# Tuning a nanobody against a Nocardia fibronectin type-III domain

The target was a fibronectin type-III domain-containing protein from Nocardia, and the sequence used may be a single domain of it.

Target: MSCRAGLGGTAALRVAIEFSAAAPRSLVVSWSPDTVSGAHCKKLEYARIFLVALGTEPQRIYLDIVDRHPATSLQLSEALTAGEYAIEIDAYGSASWGDGRLDARGRSTSFTVV

Starting nanobody: QVQLQESGGGLVQAGGSLRLSCTTSGFTFSKYGMSWFRQAPGEEREFVGAISKSGKATDYADSVKGRFTISRDNAKNTFYLQMNSLKTEDTAVYYCARAGGSPDLSSSTVWGQGTQVTVSS

The predicted pose of the binder on its target:
Amino acid sequence: MSCRAGLGGTAALRVAIEFSAAAPRSLVVSWSPDTVSGAHCKKLEYARIFLVALGTEPQRIYLDIVDRHPATSLQLSEALTAGEYAIEIDAYGSASWGDGRLDARGRSTSFTVV
Amino acid sequence: QVQLQESGGGLVQAGGSLRLSCTTSGFTFSKYGMSWFRQAPGEEREFVGAISKSGKATDYADSVKGRFTISRDNAKNTFYLQMNSLKTEDTAVYYCARAGGSPDLSSSTVWGQGTQVTVSS
């Protein structure tokens, strides 16, 4: 469930990542609302998933768009440059499907790609 | 192996329409999201839009919202971009890509060959 601020503000998400011990560029990402759910919170319907480079050339690299389930598996490219990264999630409820208005956003803790 | 082939590009006058197709093979198409990217001469490759594996969720770059529509036909392993109200700024090579991993412009296994779209004034 996500809650939208009254004048269309973007709600916070908690974004969790878990890397495979055997495959250091394979991970599961999951996300959930960072606010207490209530009667006026709406279900998140889909999310855009980005890889964010945190160095001197900040970039947001599109990874996927997923619906129905607030988690997915990701495979980071072997060609990815060594550096610091995070996963960022833009999430949307059903009222945003025709509008495209961002309902919630969150970013994982940073991690190192070597 | 994984193959993506774009088609449907060409020369069109501003205000016109084109439909691009991306035919896929070598993977289970219905298990992946798909995306369109484009690259103009001297520019970086730019995100155009994406569709989830179910086809239910779509997203578009602000520059194309309301003019471009993405769809997929899982029975034909084909992914489409309908482009309406074309502008000269839409002139680019258009690429389809399989979502779910970091795109790597140096790797042809994730990207198609591209199809040229040229919009004249």

The site lay mostly on β-strands, around target I61 to D67 and nearby Y46 and R48, with loop residues at its rim. It offered a mix of charges, hydrophobic side chains and accessible backbone.

All structures and binding effects here were computed, not measured. Each round made substitutions in the template, the best design so far. Residues belong to the nanobody unless marked as the target's.

## 1. D59→W/G100→N/D104→A

In CDR2, D59 formed a salt bridge with target R48. In CDR3, G100 made a backbone-to-backbone hydrogen bond with target L63, and D104 grazed target S77 and A79. The variant ranked worse and had no reliable pose. Losing the salt bridge may have contributed, but the three effects could not be separated.

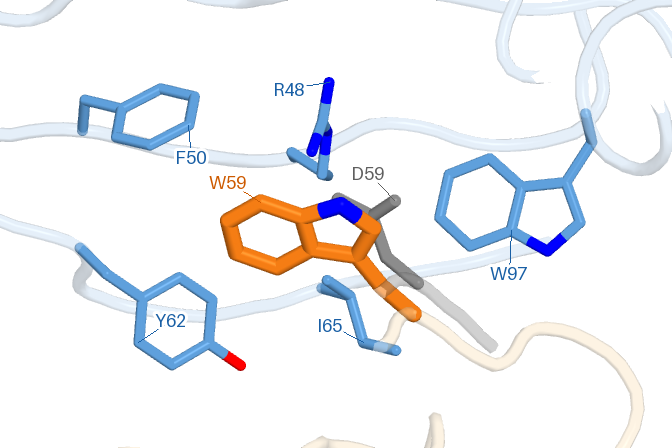
D59→W near target R48 and Y62, with the old side chain gray, the new one orange and target residues blue. These views use one predicted model apiece and draw its polar contacts as dashes; the text goes by what most predictions agree on, which may be fewer bonds.

## 2. G100→E

G100, the backbone partner of target L63, changed alone. Glutamate was predicted to weaken binding. Its placement was uncertain, but an acid may be unwelcome near target D64, or the loop may need glycine's flexibility.

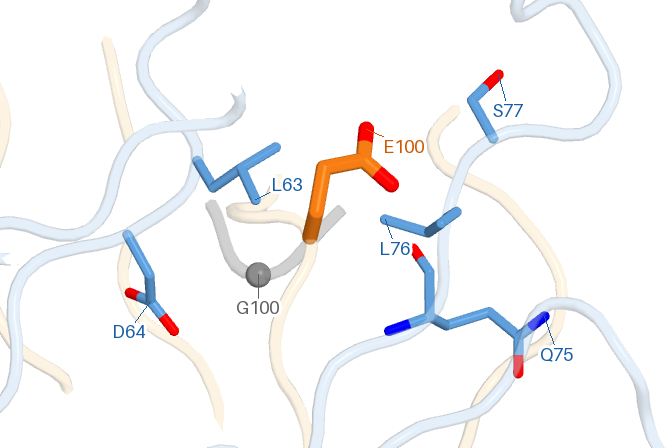
G100→E near target L63 and D64.

## 3. D59→I

A hydrophobic side chain replaced the aspartate paired with target R48. The design ranked far worse, with no dependable pose. Isoleucine cannot offset arginine's positive charge, so the salt bridge probably mattered.

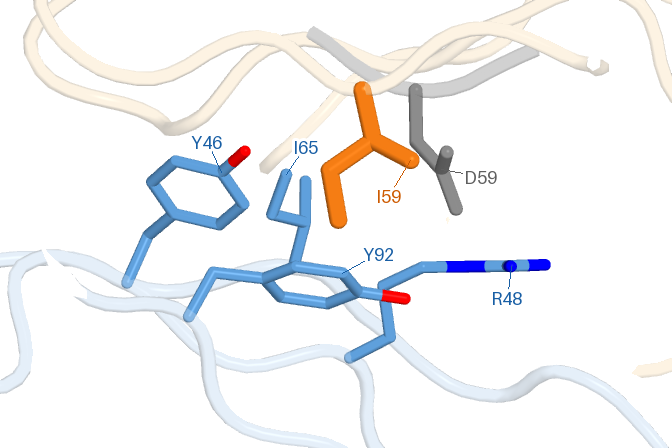
D59→I near target R48 and I65.

## 4. S107→G

S107 in CDR3 had no consistent target contact. With glycine, the ranking hardly moved, and the template stayed. G107 only brushed target Q75 and S77, suggesting that little depended on this side chain.

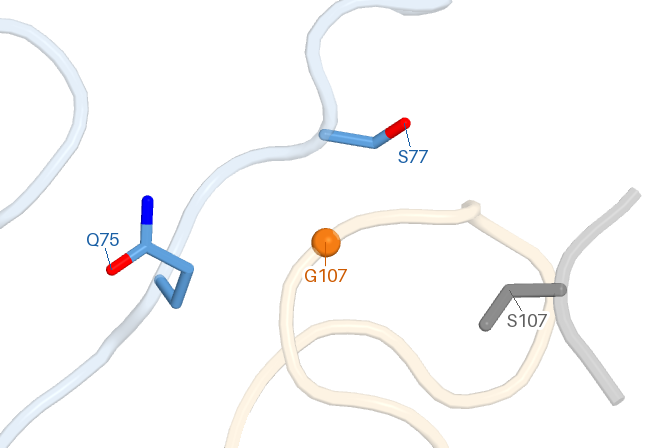
S107→G near target Q75 and S77, with the old binder overlaid on the new pose.

## 5. S54→H/A99→Y/D104→P

S54 in CDR2 hydrogen-bonded to target D67, A99 in CDR3 rested against target D64, and D104 skimmed target S77 and A79. The combination underperformed in silico and could not be placed reliably. Added bulk or proline's rigidity could have been responsible.

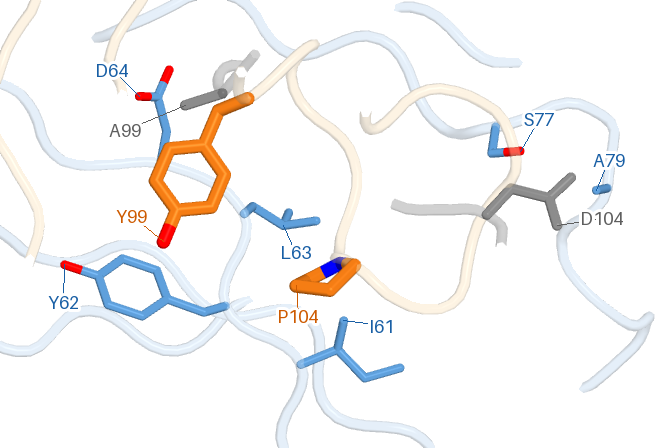
A99→Y/D104→P near target Y62, D64 and S77.

## 6. K56→Y

K56 in CDR2 lay against target W97, close to the like charge of target R68. Predicted binding was essentially unchanged, so lysine stayed. Tyrosine met target E45, D67 and A95, perhaps trading one modest set of interactions for another.

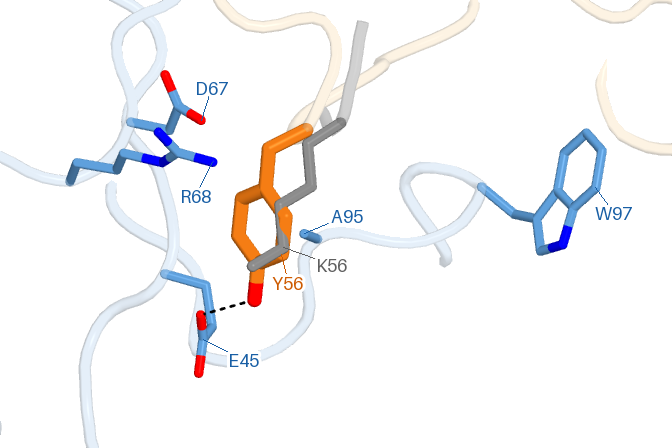
K56→Y near target E45, R68 and W97.

## 7. A50→V/I51→Y/S54→P

Within CDR2, A50 contacted target Y62, I51 grazed target I65, and S54 hydrogen-bonded to target D67. This variant ranked worse and lacked a trustworthy pose. Proline removed a hydrogen-bonding hydroxyl, and the two larger residues may have crowded the loop.

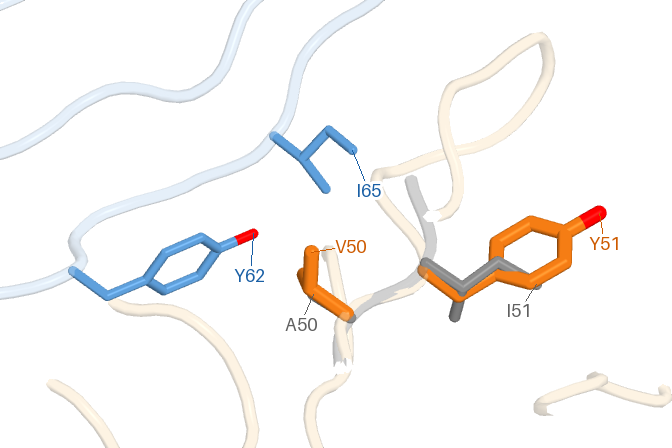
A50→V/I51→Y near target Y62 and I65, with the variant overlaid on the earlier pose.

## 8. G33→S/S102→A/S106→Y

G33 in CDR1 scarcely reached target D64. In CDR3, S102 leaned on target S77, while S106 had no stable partner. The modelled interface improved, and this became the template.

S33 hydrogen-bonded to target D64. Y106 packed against target L63 and L74 and hydrogen-bonded to the former's backbone, while A102 made only glancing contacts. The pose shifted: G101 gained a backbone bond to target L63, D104 gained one to target S77, and L105 met target I61. Meanwhile, A50 and S52 lost their packing on target Y62 and I65, respectively. The new hydroxyl at 33 and the ring covering two leucines were plausible contributors, though neither was introduced alone.

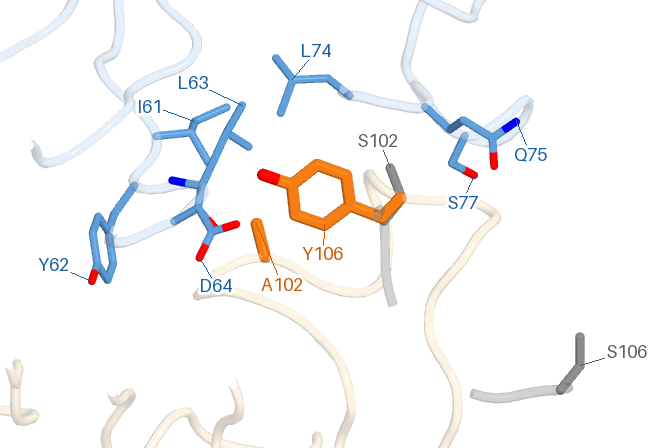
S102→A/S106→Y near target L63, L74 and S77, with the old binder overlaid on the new pose.

## 9. S54→T/A57→D/S107→Y

S54 hydrogen-bonded to target D67 and touched target R68, A57 sat against target Y46 and I65, and S107 now shared a backbone bond with target Q75. The variant was predicted to bind far more weakly, and no convincing pose emerged. One suspect was D57, which would bring charge to a hydrophobic patch near the acidic target D67.

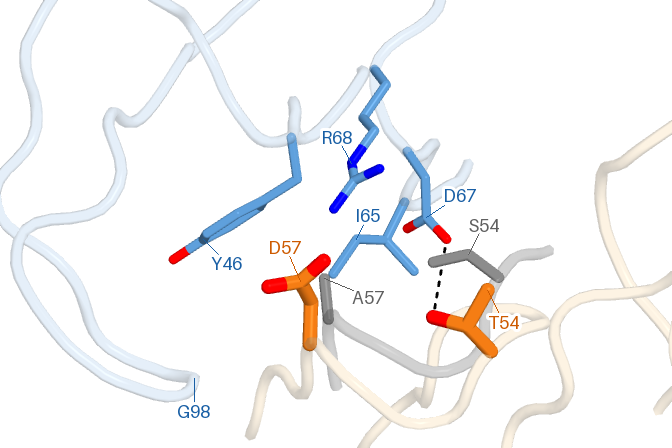
S54→T/A57→D near target Y46, I65 and D67.

## 10. S33→Y/S52→W/T58→L

S33 and S52 hydrogen-bonded to target D64 and D67, respectively, while T58 brushed target R48 and I65. The result ranked far worse. No pose was dependable, but two large aromatics probably fitted poorly where serines had met acids.

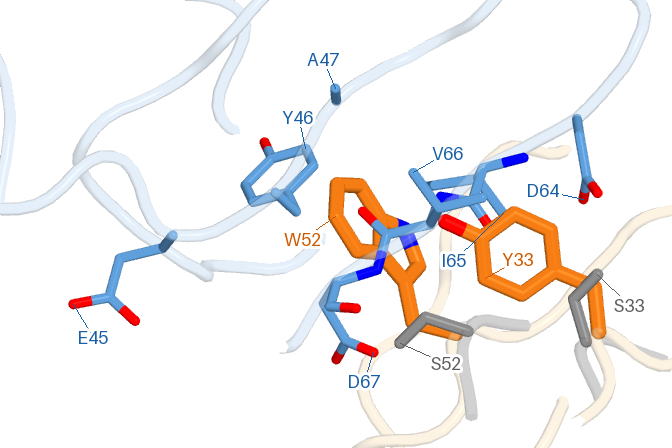
S33→Y/S52→W near target D64 and D67, with the variant overlaid on the earlier pose.

## 11. Y106→F

This substitution removed the hydroxyl from Y106, which hydrogen-bonded to the backbone of target L63. The design ranked about level, and tyrosine was kept. Phenylalanine still covered target L63 and L74, suggesting that the hydrogen bond was dispensable.

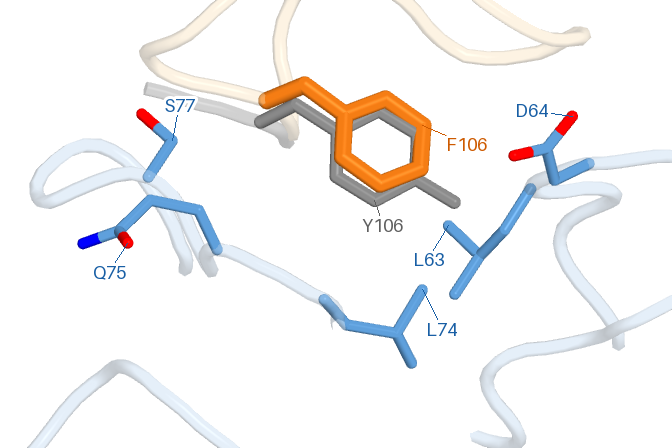
Y106→F near target L63 and L74.

## 12. S33→G/I51→A/Y106→A

S33 bonded to target D64, I51 lightly touched target I65, and Y106 covered target L63 and L74. The modelled interface deteriorated. G33 lost the hydrogen bond, A106 had no lasting contact, and the pose shifted to recover several starting contacts. This supported a role for S33, the ring at 106 or both, although I51→A may also have mattered.

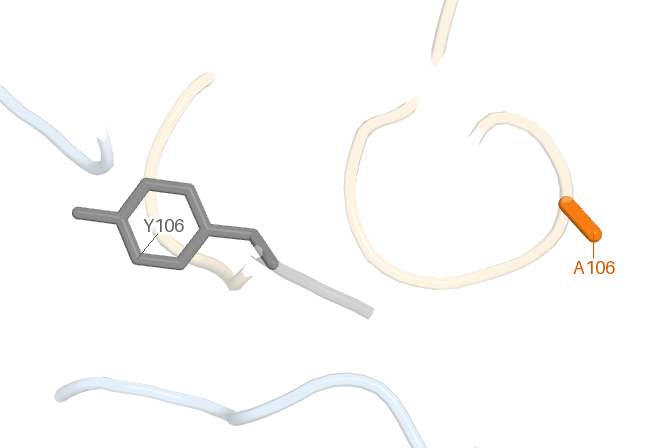
Y106→A, with the old binder overlaid on the new pose and no target residue close enough to draw.

## 13. G101→L

G101 shared a backbone hydrogen bond with target L63. Leucine made no clear difference to predicted binding and was not adopted. It packed against target Y62, L63 and D64, possibly compensating for the loss of that bond.

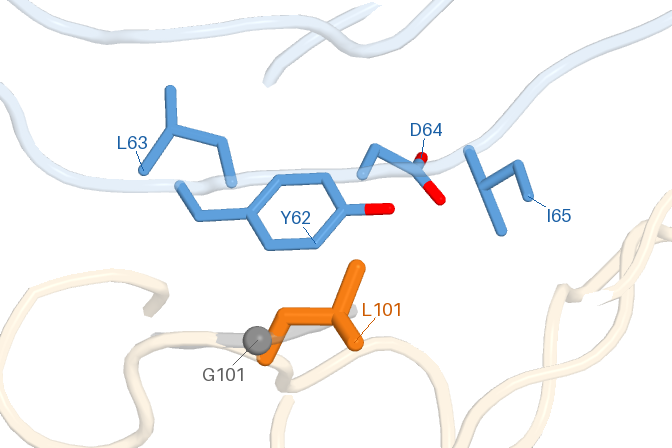
G101→L near target Y62, L63 and D64.

## 14. S33→N/D59→L/G100→L

S33 bonded to target D64, D59 engaged both target R48 and Y62, and G100 now only skimmed target L63 and D64. The trio underperformed badly in silico, giving no reliable pose. As in round 3, a hydrophobic residue at 59 was a likely cause, though here it was not isolated.

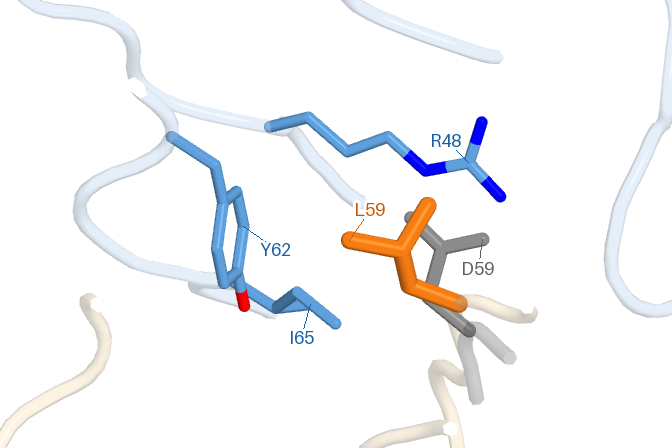
D59→L near target R48, Y62 and I65.

## 15. A99→M

In this template, A99 no longer touched the target consistently. Methionine was predicted to strengthen binding and was carried forward. It reached target Y62 and D64, its flexible chain probably filling space that alanine left empty. As the pose shifted, the backbone bond with target L63 passed from G101 to G100, S52 moved its packing from target D67 to target I65, and D104 lost its bond to target S77.

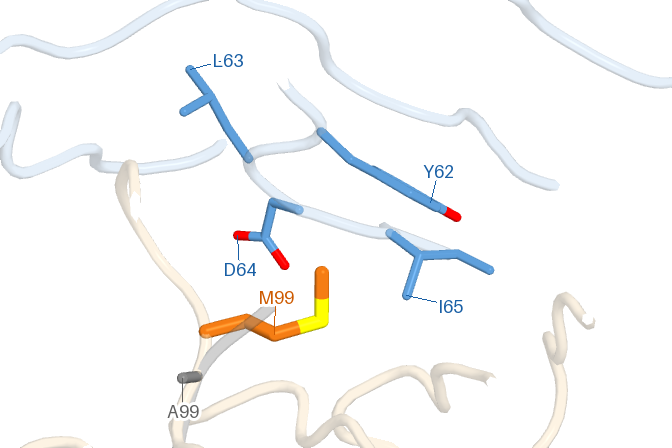
A99→M near target Y62 and D64.

## 16. T58→V/D59→T/A102→S

T58 and A102 made only light contacts, whereas D59 held its salt bridge to target R48 and a hydrogen bond to target Y62. The variant was predicted to bind more weakly. T59 rested against target R48 and I65 but made neither polar interaction. The pose moved, breaking the bonds from S33 and G100 to the backbones of target I65 and L63. The missing charge was again the likeliest explanation.

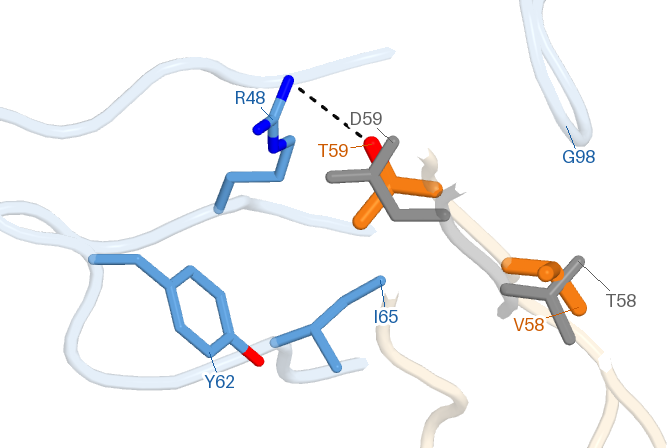
T58→V/D59→T near target R48, Y62 and I65.

## 17. K53→R/K56→G/L105→P

In CDR2, K53 grazed target T72, and K56 lay against target W97 near target R68. L105 in CDR3 had no regular partner. The design outperformed the template in silico and replaced it.

In the shifted pose, R53 brushed target I65 and V66, G56 scarcely reached target D67, and P105 made no consistent contact. These contacts did not explain the gain. Relief of charge repulsion was possible, but removing the same lysine in round 6 had not helped.

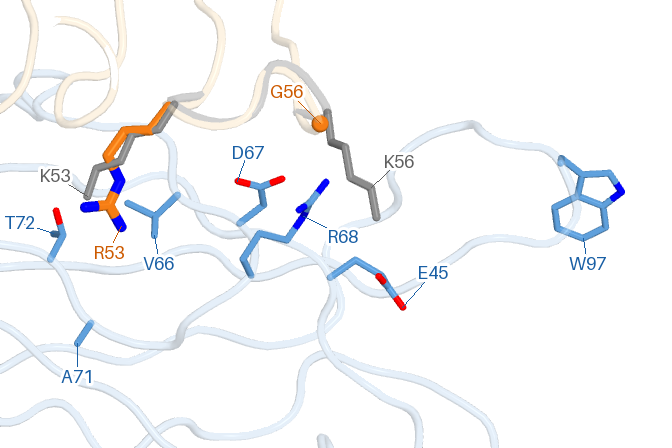
K53→R/K56→G near target V66, D67 and R68.

## The final design and what the target wants

The best design combined the substitutions from rounds 8, 15 and 17: G33→S/K53→R/K56→G/A99→M/S102→A/L105→P/S106→Y. It ranked far better than the start, with a confidently predicted interface.

Final nanobody: QVQLQESGGGLVQAGGSLRLSCTTSGFTFSKYSMSWFRQAPGEEREFVGAISRSGGATDYADSVKGRFTISRDNAKNTFYLQMNSLKTEDTAVYYCARMGGAPDPYSSTVWGQGTQVTVSS

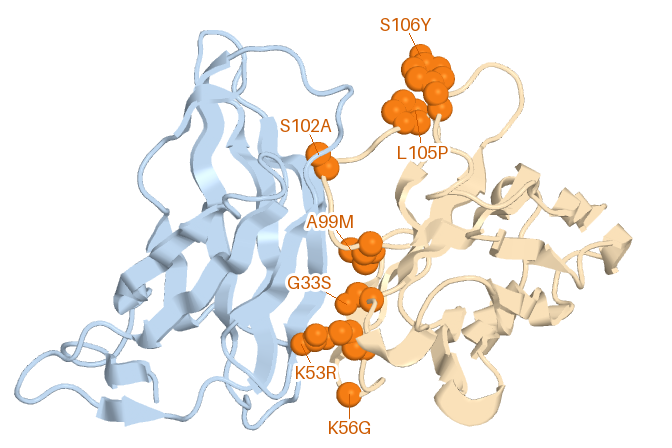
The final complex, with the target pale blue, the binder pale orange and side chains that differ from the start as orange spheres.

The predictions favor aspartate at 59, paired with target R48 and Y62; every variant that replaced it ranked lower. They also favor small hydrogen-bond donors at 33, 52 and 54, facing target D64 and D67, although that evidence came from combined substitutions. Glycine suits 100, where the backbone bonds to target L63 and Q75.

Around these polar contacts, the models favor hydrophobic packing: methionine at 99 against target Y62 to D64, framework F47 on target Y62, and a small A57 against target Y46 and I65. An aromatic at 106 may help, though it was not among the final design's main contacts. The clearest things to avoid are a hydrophobic residue at 59 and glutamate at 100, followed, less certainly, by charge at 57 and bulk in place of the three serines.